The target is a HEPN domain-containing protein from Alphaproteobacteria: MAEAYNQSALRHYFDSEKLADLGRFDNAGHLIGFAAECALKHAFAIMEPVNSPRVHLPDLANALLKHVKSRNSQETALRNLLAQTKGGFFDDWRVAARYEIDGLVDQATYRKWRGLAQRAIGAAGLRP

The starting design is a 65-residue minibinder: NEELSEEEEAVEEVYQSILGYAELLKRGDPGISLEELREEMEEFAEDWTSEEEKEAFEKAWKEVQ

Structure prediction before any mutation:
């Protein structure tokens, strides 16, 4: 399970970059949220191997904040990422967006989400 | 392979996290200046403040230049 989340996070991240290079920001934006979500689930599985929340972003970030303690440097970094992100961690991202019209995600929104995903992947200790 | 103590493992994880983040930054913005890259890395790592954690930061920085 933890191995699958690490592979999935990186796959979604790099596929999202390919789509963004083509200007396909709706699907790039959708995949970048899944990349961040998988990175967070990977990090959580290491810290709490029994259960992970079965929700999507943005609710996943809030659920993880309830479980993550500041017991070590990695938990502190993850907690600060999730608690201190202005505008919320992927608060404007929705899994249901896959059913919506084209053009809702622009480059600026994608780049914001990619930055958050990069921080989540780093906080999860994943290497590209 | 050496066996690492809990403290050595925690510092290694800090190093790996910083390096992984910096590698993604460079990949996603190949034109990023060294000044911008270091600023982003410092912000990401700001809560890792022990001397060992700062050494891990500088090790990652040396490797991404």
């Amino acid at each position: 399970m933890a191995e699958a989340y690490n592979q999935s996070a990186l796959r979604h991240y790099f596929d999202s970059e390919k789509l963004a290079d083509l200007g396909r920001f709706d699907n790039a934006g959708h995949l970048i949220g899944f990349a961040a979500e998988c990175a967070l689930k990977h990090a959580f599985a290491i810290m709490e191997p029994v259960n992970s929340p079965r929700v999507h972003l943005p609710d996943l970030a809030n659920a993880l904040l309830k479980h993550v303690k500041s017991r070590n440097s990695q938990e502190t970094a993850l907690r600060n990422l999730l608690a201190q992100t202005k505008g919320g961690f992927f608060d404007d991202w929705r899994v249901a967006a896959r059913y919506e019209i084209d053009g809702l995600v622009d480059q600026a929104t994608y780049r914001k989400w990619r930055g958050l995903a990069q921080r989540a992947i780093g906080a999860a200790g994943l290497r590209p | 392979n050496e066996e690492l103590s809990e403290e050595e493992e925690a510092v290694e994880e800090v190093y790996q996290s910083i390096l992984g983040y910096a590698e993604l930054l460079k990949r996603g913005d190949p034109g990023i200046s060294l000044e911008e890259l270091r600023e982003e890395m410092e912000e990401f790592a700001e809560d890792w403040t022990s001397e060992e954690e700062k050494e891990a930061f500088e090790k990652a920085w040396k490797e991404v230049q």

The site is mostly helical, taking in target Y13, F14 and E17, the stretch from S73 to N80, and the helix from R114 to A124 with its trailing loop out to P128. The binder meets it mainly through its first helix, plus F44 on the second and D47 and W48 in the following loop. All structures and binding effects here, however believable, are computed rather than measured. Each step modifies the incumbent, the best design so far, and residues are the binder's unless marked as the target's.

Step 1 is G20L, at a first-helix glycine that just grazes target L126, R127 and P128. The swap is predicted to diminish binding sharply. No reliable bound arrangement emerges, probably because the helix lies too close to the target's loop here to fit a leucine.

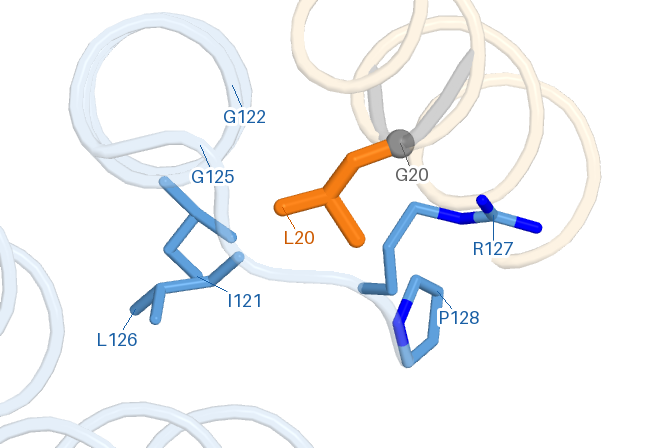
G20L overlaid on the incumbent's pose near target L126, R127 and P128, with the old residue gray, the new one orange and the target blue. These views use one predicted model apiece and draw its polar contacts as dashes; the text follows the consensus of the predictions, so the two can differ.

Step 2 is E13I+W48V. E13 rests against target Q74 and makes a backbone hydrogen bond with it, while W48 lies on target S73 and A77 and hydrogen-bonds to the S73 backbone. Predicted binding falls steeply, and the binder cannot be placed with confidence. Valine offers far less surface than tryptophan and isoleucine removes a polar group beside the target's glutamine, so either could be responsible.

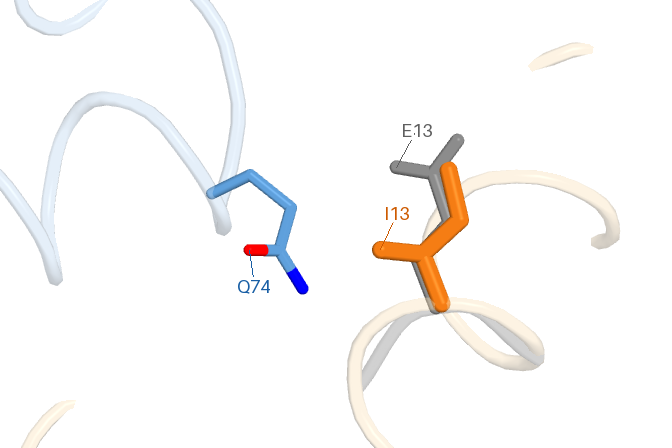
E13I overlaid on the incumbent's pose beside target Q74.

Step 3 tries E23R+L25K+E46Q. E23 forms a salt bridge with target R127 and leans on target P128, while L25 and E46 only brush target Q118 and Q84, respectively. Together they are predicted to diminish binding. The binder shifts, R23 keeps just a faint touch on target P128, Q46 has no lasting partner, and L19 comes off target R127. K25 gains a salt bridge with target E17 but also sits near target R114. Adding positive charge beside the target's arginines may cost more than the new bridge returns.

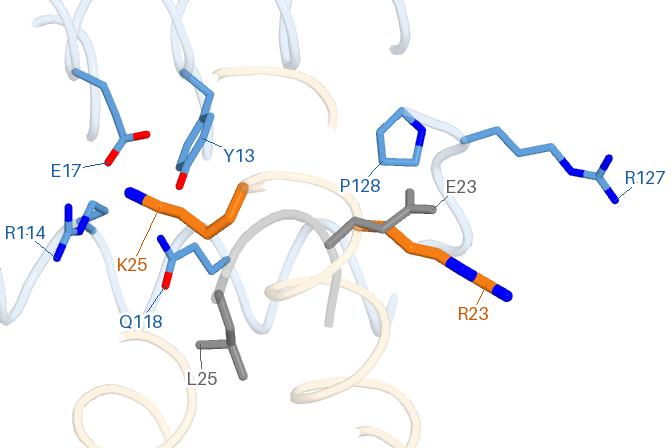
E23R and L25K with target E17, R114, R127 and P128.

Step 4, G20W+W48L, revisits the glycine by the target's loop and the tryptophan on target S73 and A77. The pair is predicted to diminish binding greatly, leaving no credible complex. Since leucine alone fails at position 20, crowding by tryptophan is a likely explanation, though losing the ring at 48 may contribute.

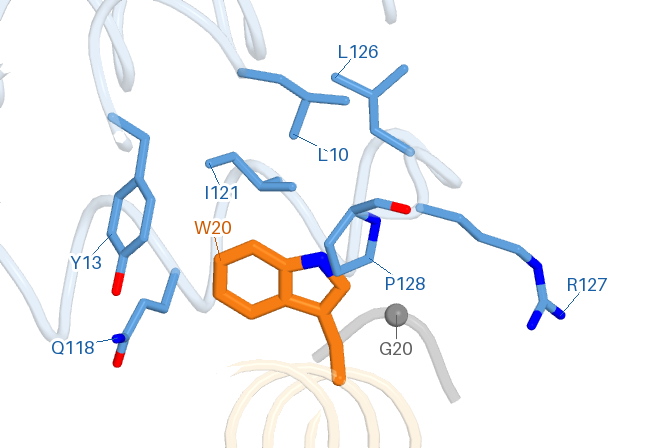
G20W among target Y13, I121, L126, R127 and P128.

Step 5 makes the single swap F44I, where the phenylalanine covers target R119, G122 and A123. A large drop in binding is predicted, with no dependable docking. Greasiness alone seems insufficient: a flat ring can lie across the shallow surface left by glycine and alanine, which a shorter, branched isoleucine may not reach.

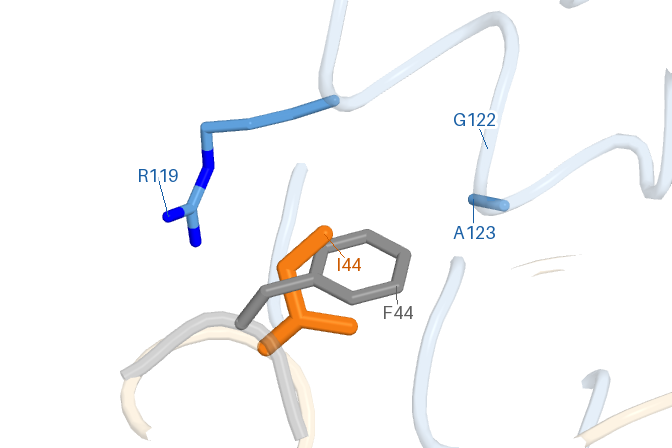
F44I overlaid on the incumbent's pose by target R119, G122 and A123.

In step 6 the swaps are L19K+R27E. L19 lies along target R127, and R27 rests on target F14 while pairing with the charge of target E17. This is predicted to diminish binding severely, and no convincing placement is found. Each swap would put like charges together, so repulsion is plausible at either spot.

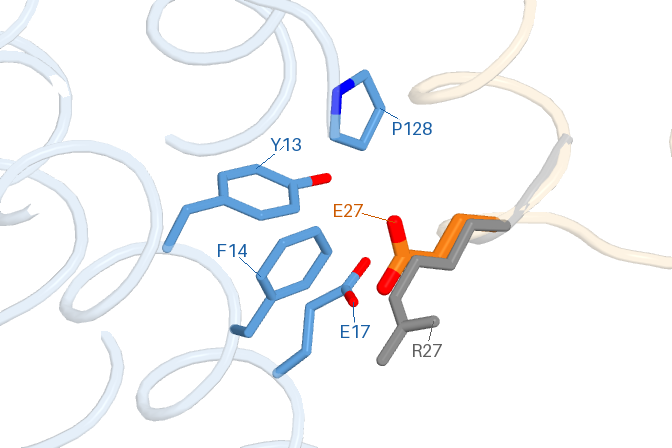
R27E overlaid on the incumbent's pose near target F14 and E17.

Step 7 is K54R, at a third-helix lysine with no regular target contact. Predicted binding is essentially unchanged, and the incumbent stays. The arginine finds no partner either, as suits a charge-preserving swap away from the interface.

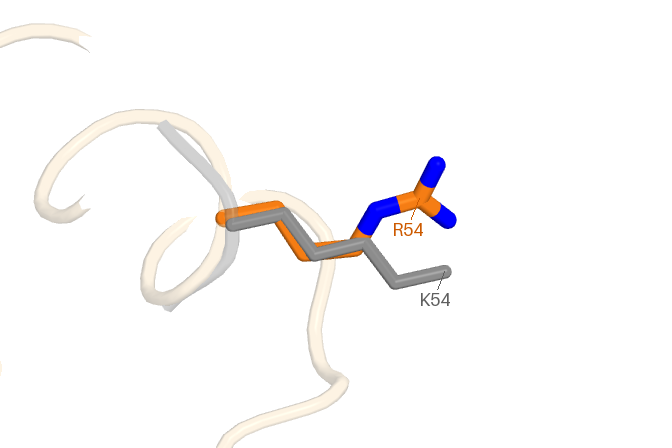
K54R, with no target residue near enough to draw.

Step 8 combines L25V+E43D. L25 skims target Q118, and E43, on the second helix, skims target R119. The combination is predicted to diminish binding heavily, and the bound geometry becomes uncertain. Such light contacts do not explain it. Both new residues are less favorable in helices, but this step cannot separate their effects.

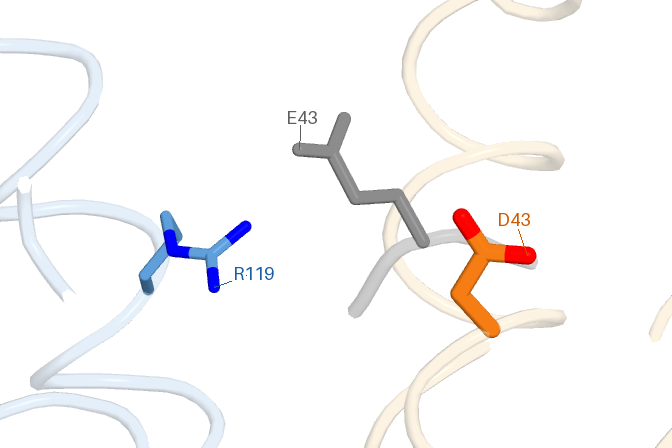
E43D overlaid on the incumbent's pose next to target R119.

Step 9 brings S17N+G28A+W48Y. S17 hydrogen-bonds to target Q74 and the backbone of target G122, G28 makes a backbone hydrogen bond with target R114, and W48 sits on target S73 and A77. The trio is predicted to boost binding and becomes the incumbent.

N17 now nestles against target G122, A28 lightly meets target Y13, E17, R114 and Q118, and Y48 spreads over target S73, Q74 and A77. Nearby, E13 trades its packing on target Q74 for a new hydrogen bond to it, V14 settles on that same glutamine, and D47 reaches target A77. The gain may come from a snugger fit around this patch, or from alanine steadying the helix, but no one swap can claim it.

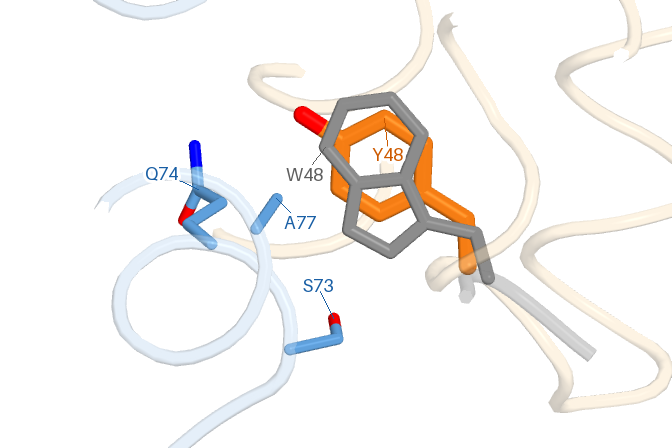
W48Y against target S73, Q74 and A77.

Step 10 is Y21E+Y48A. Y21 lies against target Q118 and R119, and Y48 against target S73, Q74 and A77. Removing both rings is predicted to diminish binding drastically, and no trustworthy complex forms. Glutamate could in principle pair with target R119, but that apparently cannot make up for so much lost packing surface.

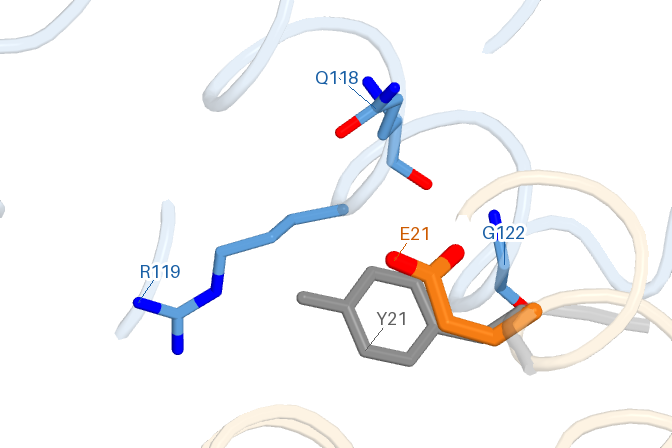
Y21E overlaid on the incumbent's pose by target Q118, R119 and G122.

Step 11 tries E13V+L24I+D47N. E13 hydrogen-bonds to target Q74, and L24 fits among target Y13, F14, Q118, I121 and P128. D47 rests on target T76 and A77 and hydrogen-bonds to target N80. The predicted result is a major loss of binding, with the binder's position unresolved. Isoleucine branches closer to the backbone than leucine and may fit that pocket poorly, though the changes to the two acidic residues could matter as much.

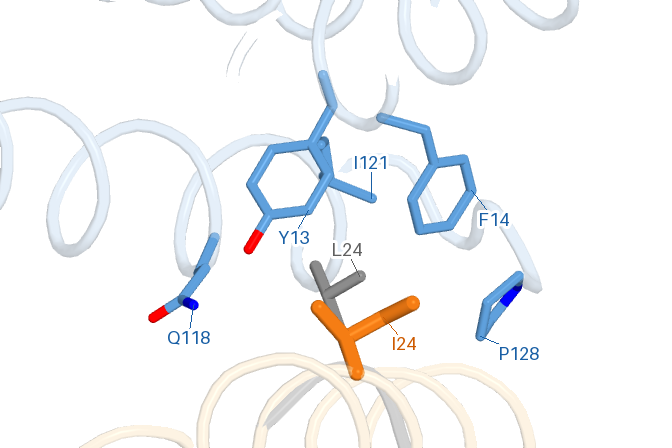
L24I overlaid on the incumbent's pose among target Y13, F14, Q118, I121 and P128.

Step 12 is N17L+Y48P+E53G. N17 touches target G122, Y48 covers target S73, Q74 and A77, and E53 on the third helix hydrogen-bonds to target S73. The set is predicted to diminish binding. L17 moves over to target S73 and Q74, while P48 and G53 make no sustained contact. E13 and V14 let go of target Q74, and L24 leaves target F14. New packing of L25 on target Q118 and a salt bridge from E40 to target R119 seem too little to replace those losses.

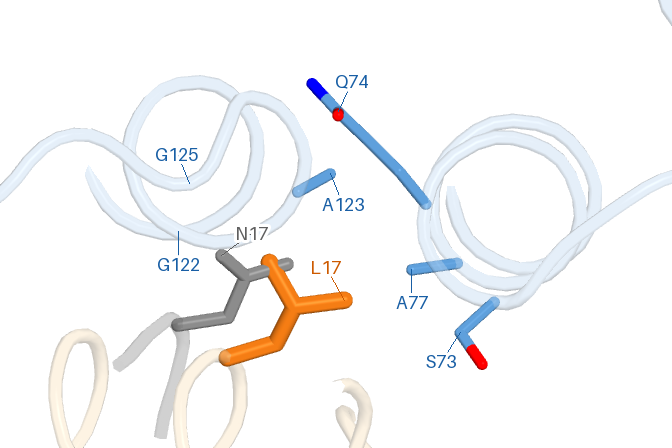
N17L with target S73, Q74, A77 and G122.

Step 13 combines E13D+V14I+A28V. E13 hydrogen-bonds to target Q74, V14 presses on it, and A28 grazes target Y13, E17, R114 and Q118. These are predicted to diminish binding strongly, and no binding mode is well supported. Aspartate may fall short of its partner, or the extra bulk at 14 or 28 may push the helix away.

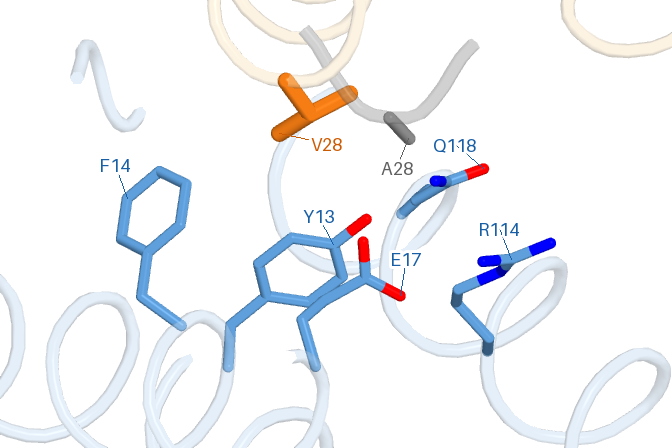
A28V overlaid on the incumbent's pose near target Y13, E17, R114 and Q118.

Step 14 is E23L+E35A. E23 has the salt bridge to target R127 and packs against target P128, whereas E35 on the second helix has no consistent partner. The pair is predicted to boost binding and is carried forward. L23 lies against target R127, and A35 stays clear of the target. The salt bridge thus looks dispensable, perhaps because leucine can use the arginine's hydrocarbon stem, although alanine might also help by stabilizing its helix.

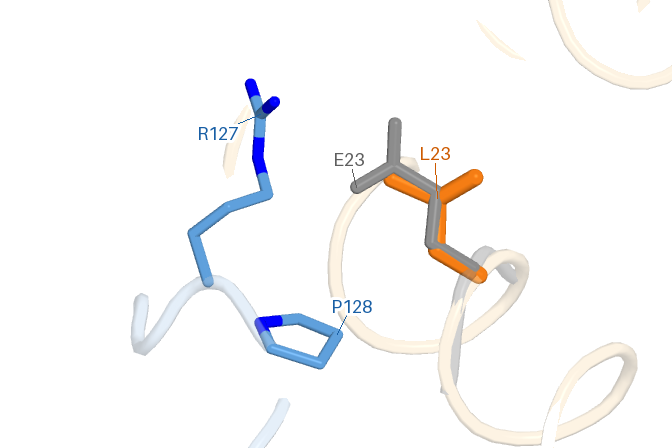
E23L beside target R127 and P128.

Step 15 takes L25V alone, at the leucine that brushes target Q118. It is predicted to boost binding, giving a new incumbent. V25 touches that glutamine just as lightly, but R27 regains the salt bridge to target E17 seen in the starting design, so the smaller side chain may let the helix settle better. This casts suspicion on E43D in step 8, although the surrounding sequence has changed since then.

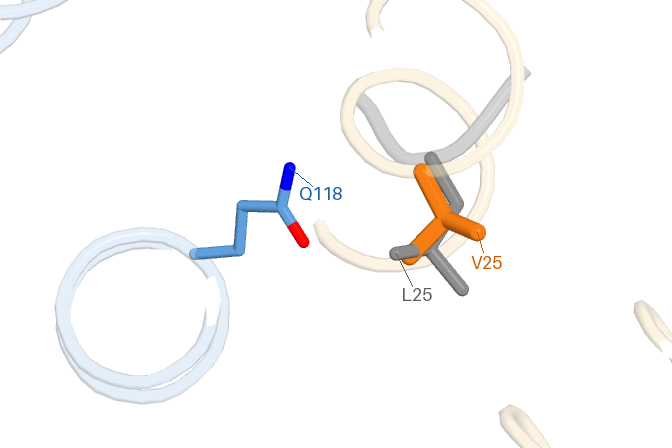
L25V next to target Q118.

Step 16 is K62E+V64A, near the end of the third helix, where neither residue keeps contact with the target. The swaps are predicted to diminish binding substantially. The new residues stay off the target too, yet L19 loses its packing on target R127. Direct contacts offer little explanation, and an effect on the binder's own fold is only a guess.

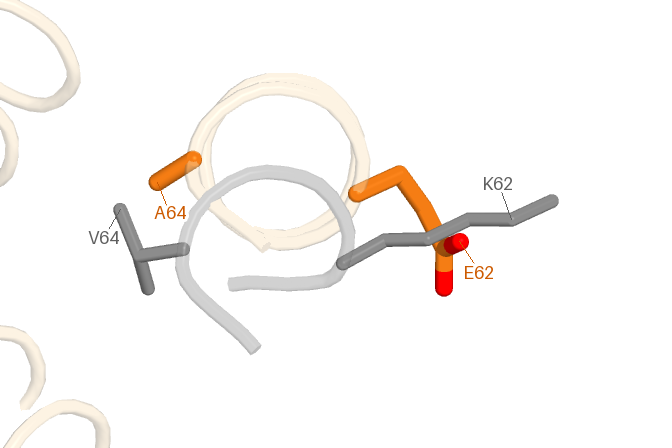
K62E and V64A, with no target residue in drawing range.

The best design is the incumbent from step 15, carrying S17N+E23L+L25V+G28A+E35A+W48Y. It is predicted to bind far better than the start, with a confidently modelled interface: NEELSEEEEAVEEVYQNILGYALLVKRADPGISLAELREEMEEFAEDYTSEEEKEAFEKAWKEVQ

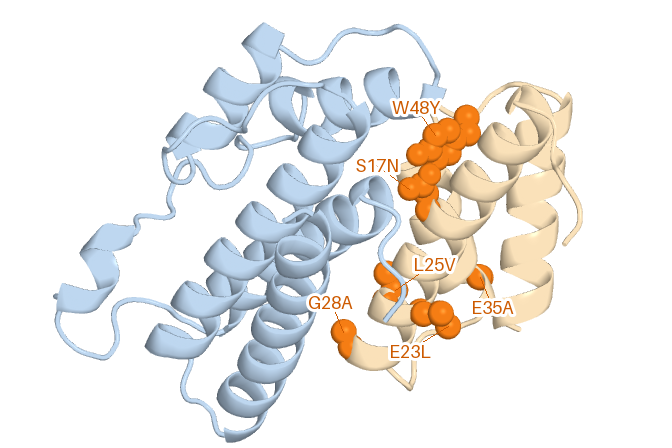
The final complex, with the target pale blue, the binder pale orange and side chains changed from the start as orange spheres.

For this target, the predictions favor a closely seated first helix with glycine at 20, L24 in the pocket around target Y13, F14 and I121, and small residues at 25 and 28. They favor aromatic rings at 21, 44 and 48, over target Q118 and R119, target R119 and G122, and target S73, Q74 and A77, respectively. Leucines at 19 and 23 suit target R127 and P128.

Polar contacts complete the final model: Q16 with target R127, N17 with target Q74 and the G122 backbone, R27 with target E17, D47 with target N80, and E53 with target S73. E13 and V14, beside target Q74, also look worth keeping.

The predictions argue against bulk at 20, replacing the rings with aliphatic or acidic side chains, and placing like charges near target E17, R114 or R127. Even conservative or distant swaps deserve caution. The evidence is firmest at 20, 25 and 44, since the other interface positions change only in combination.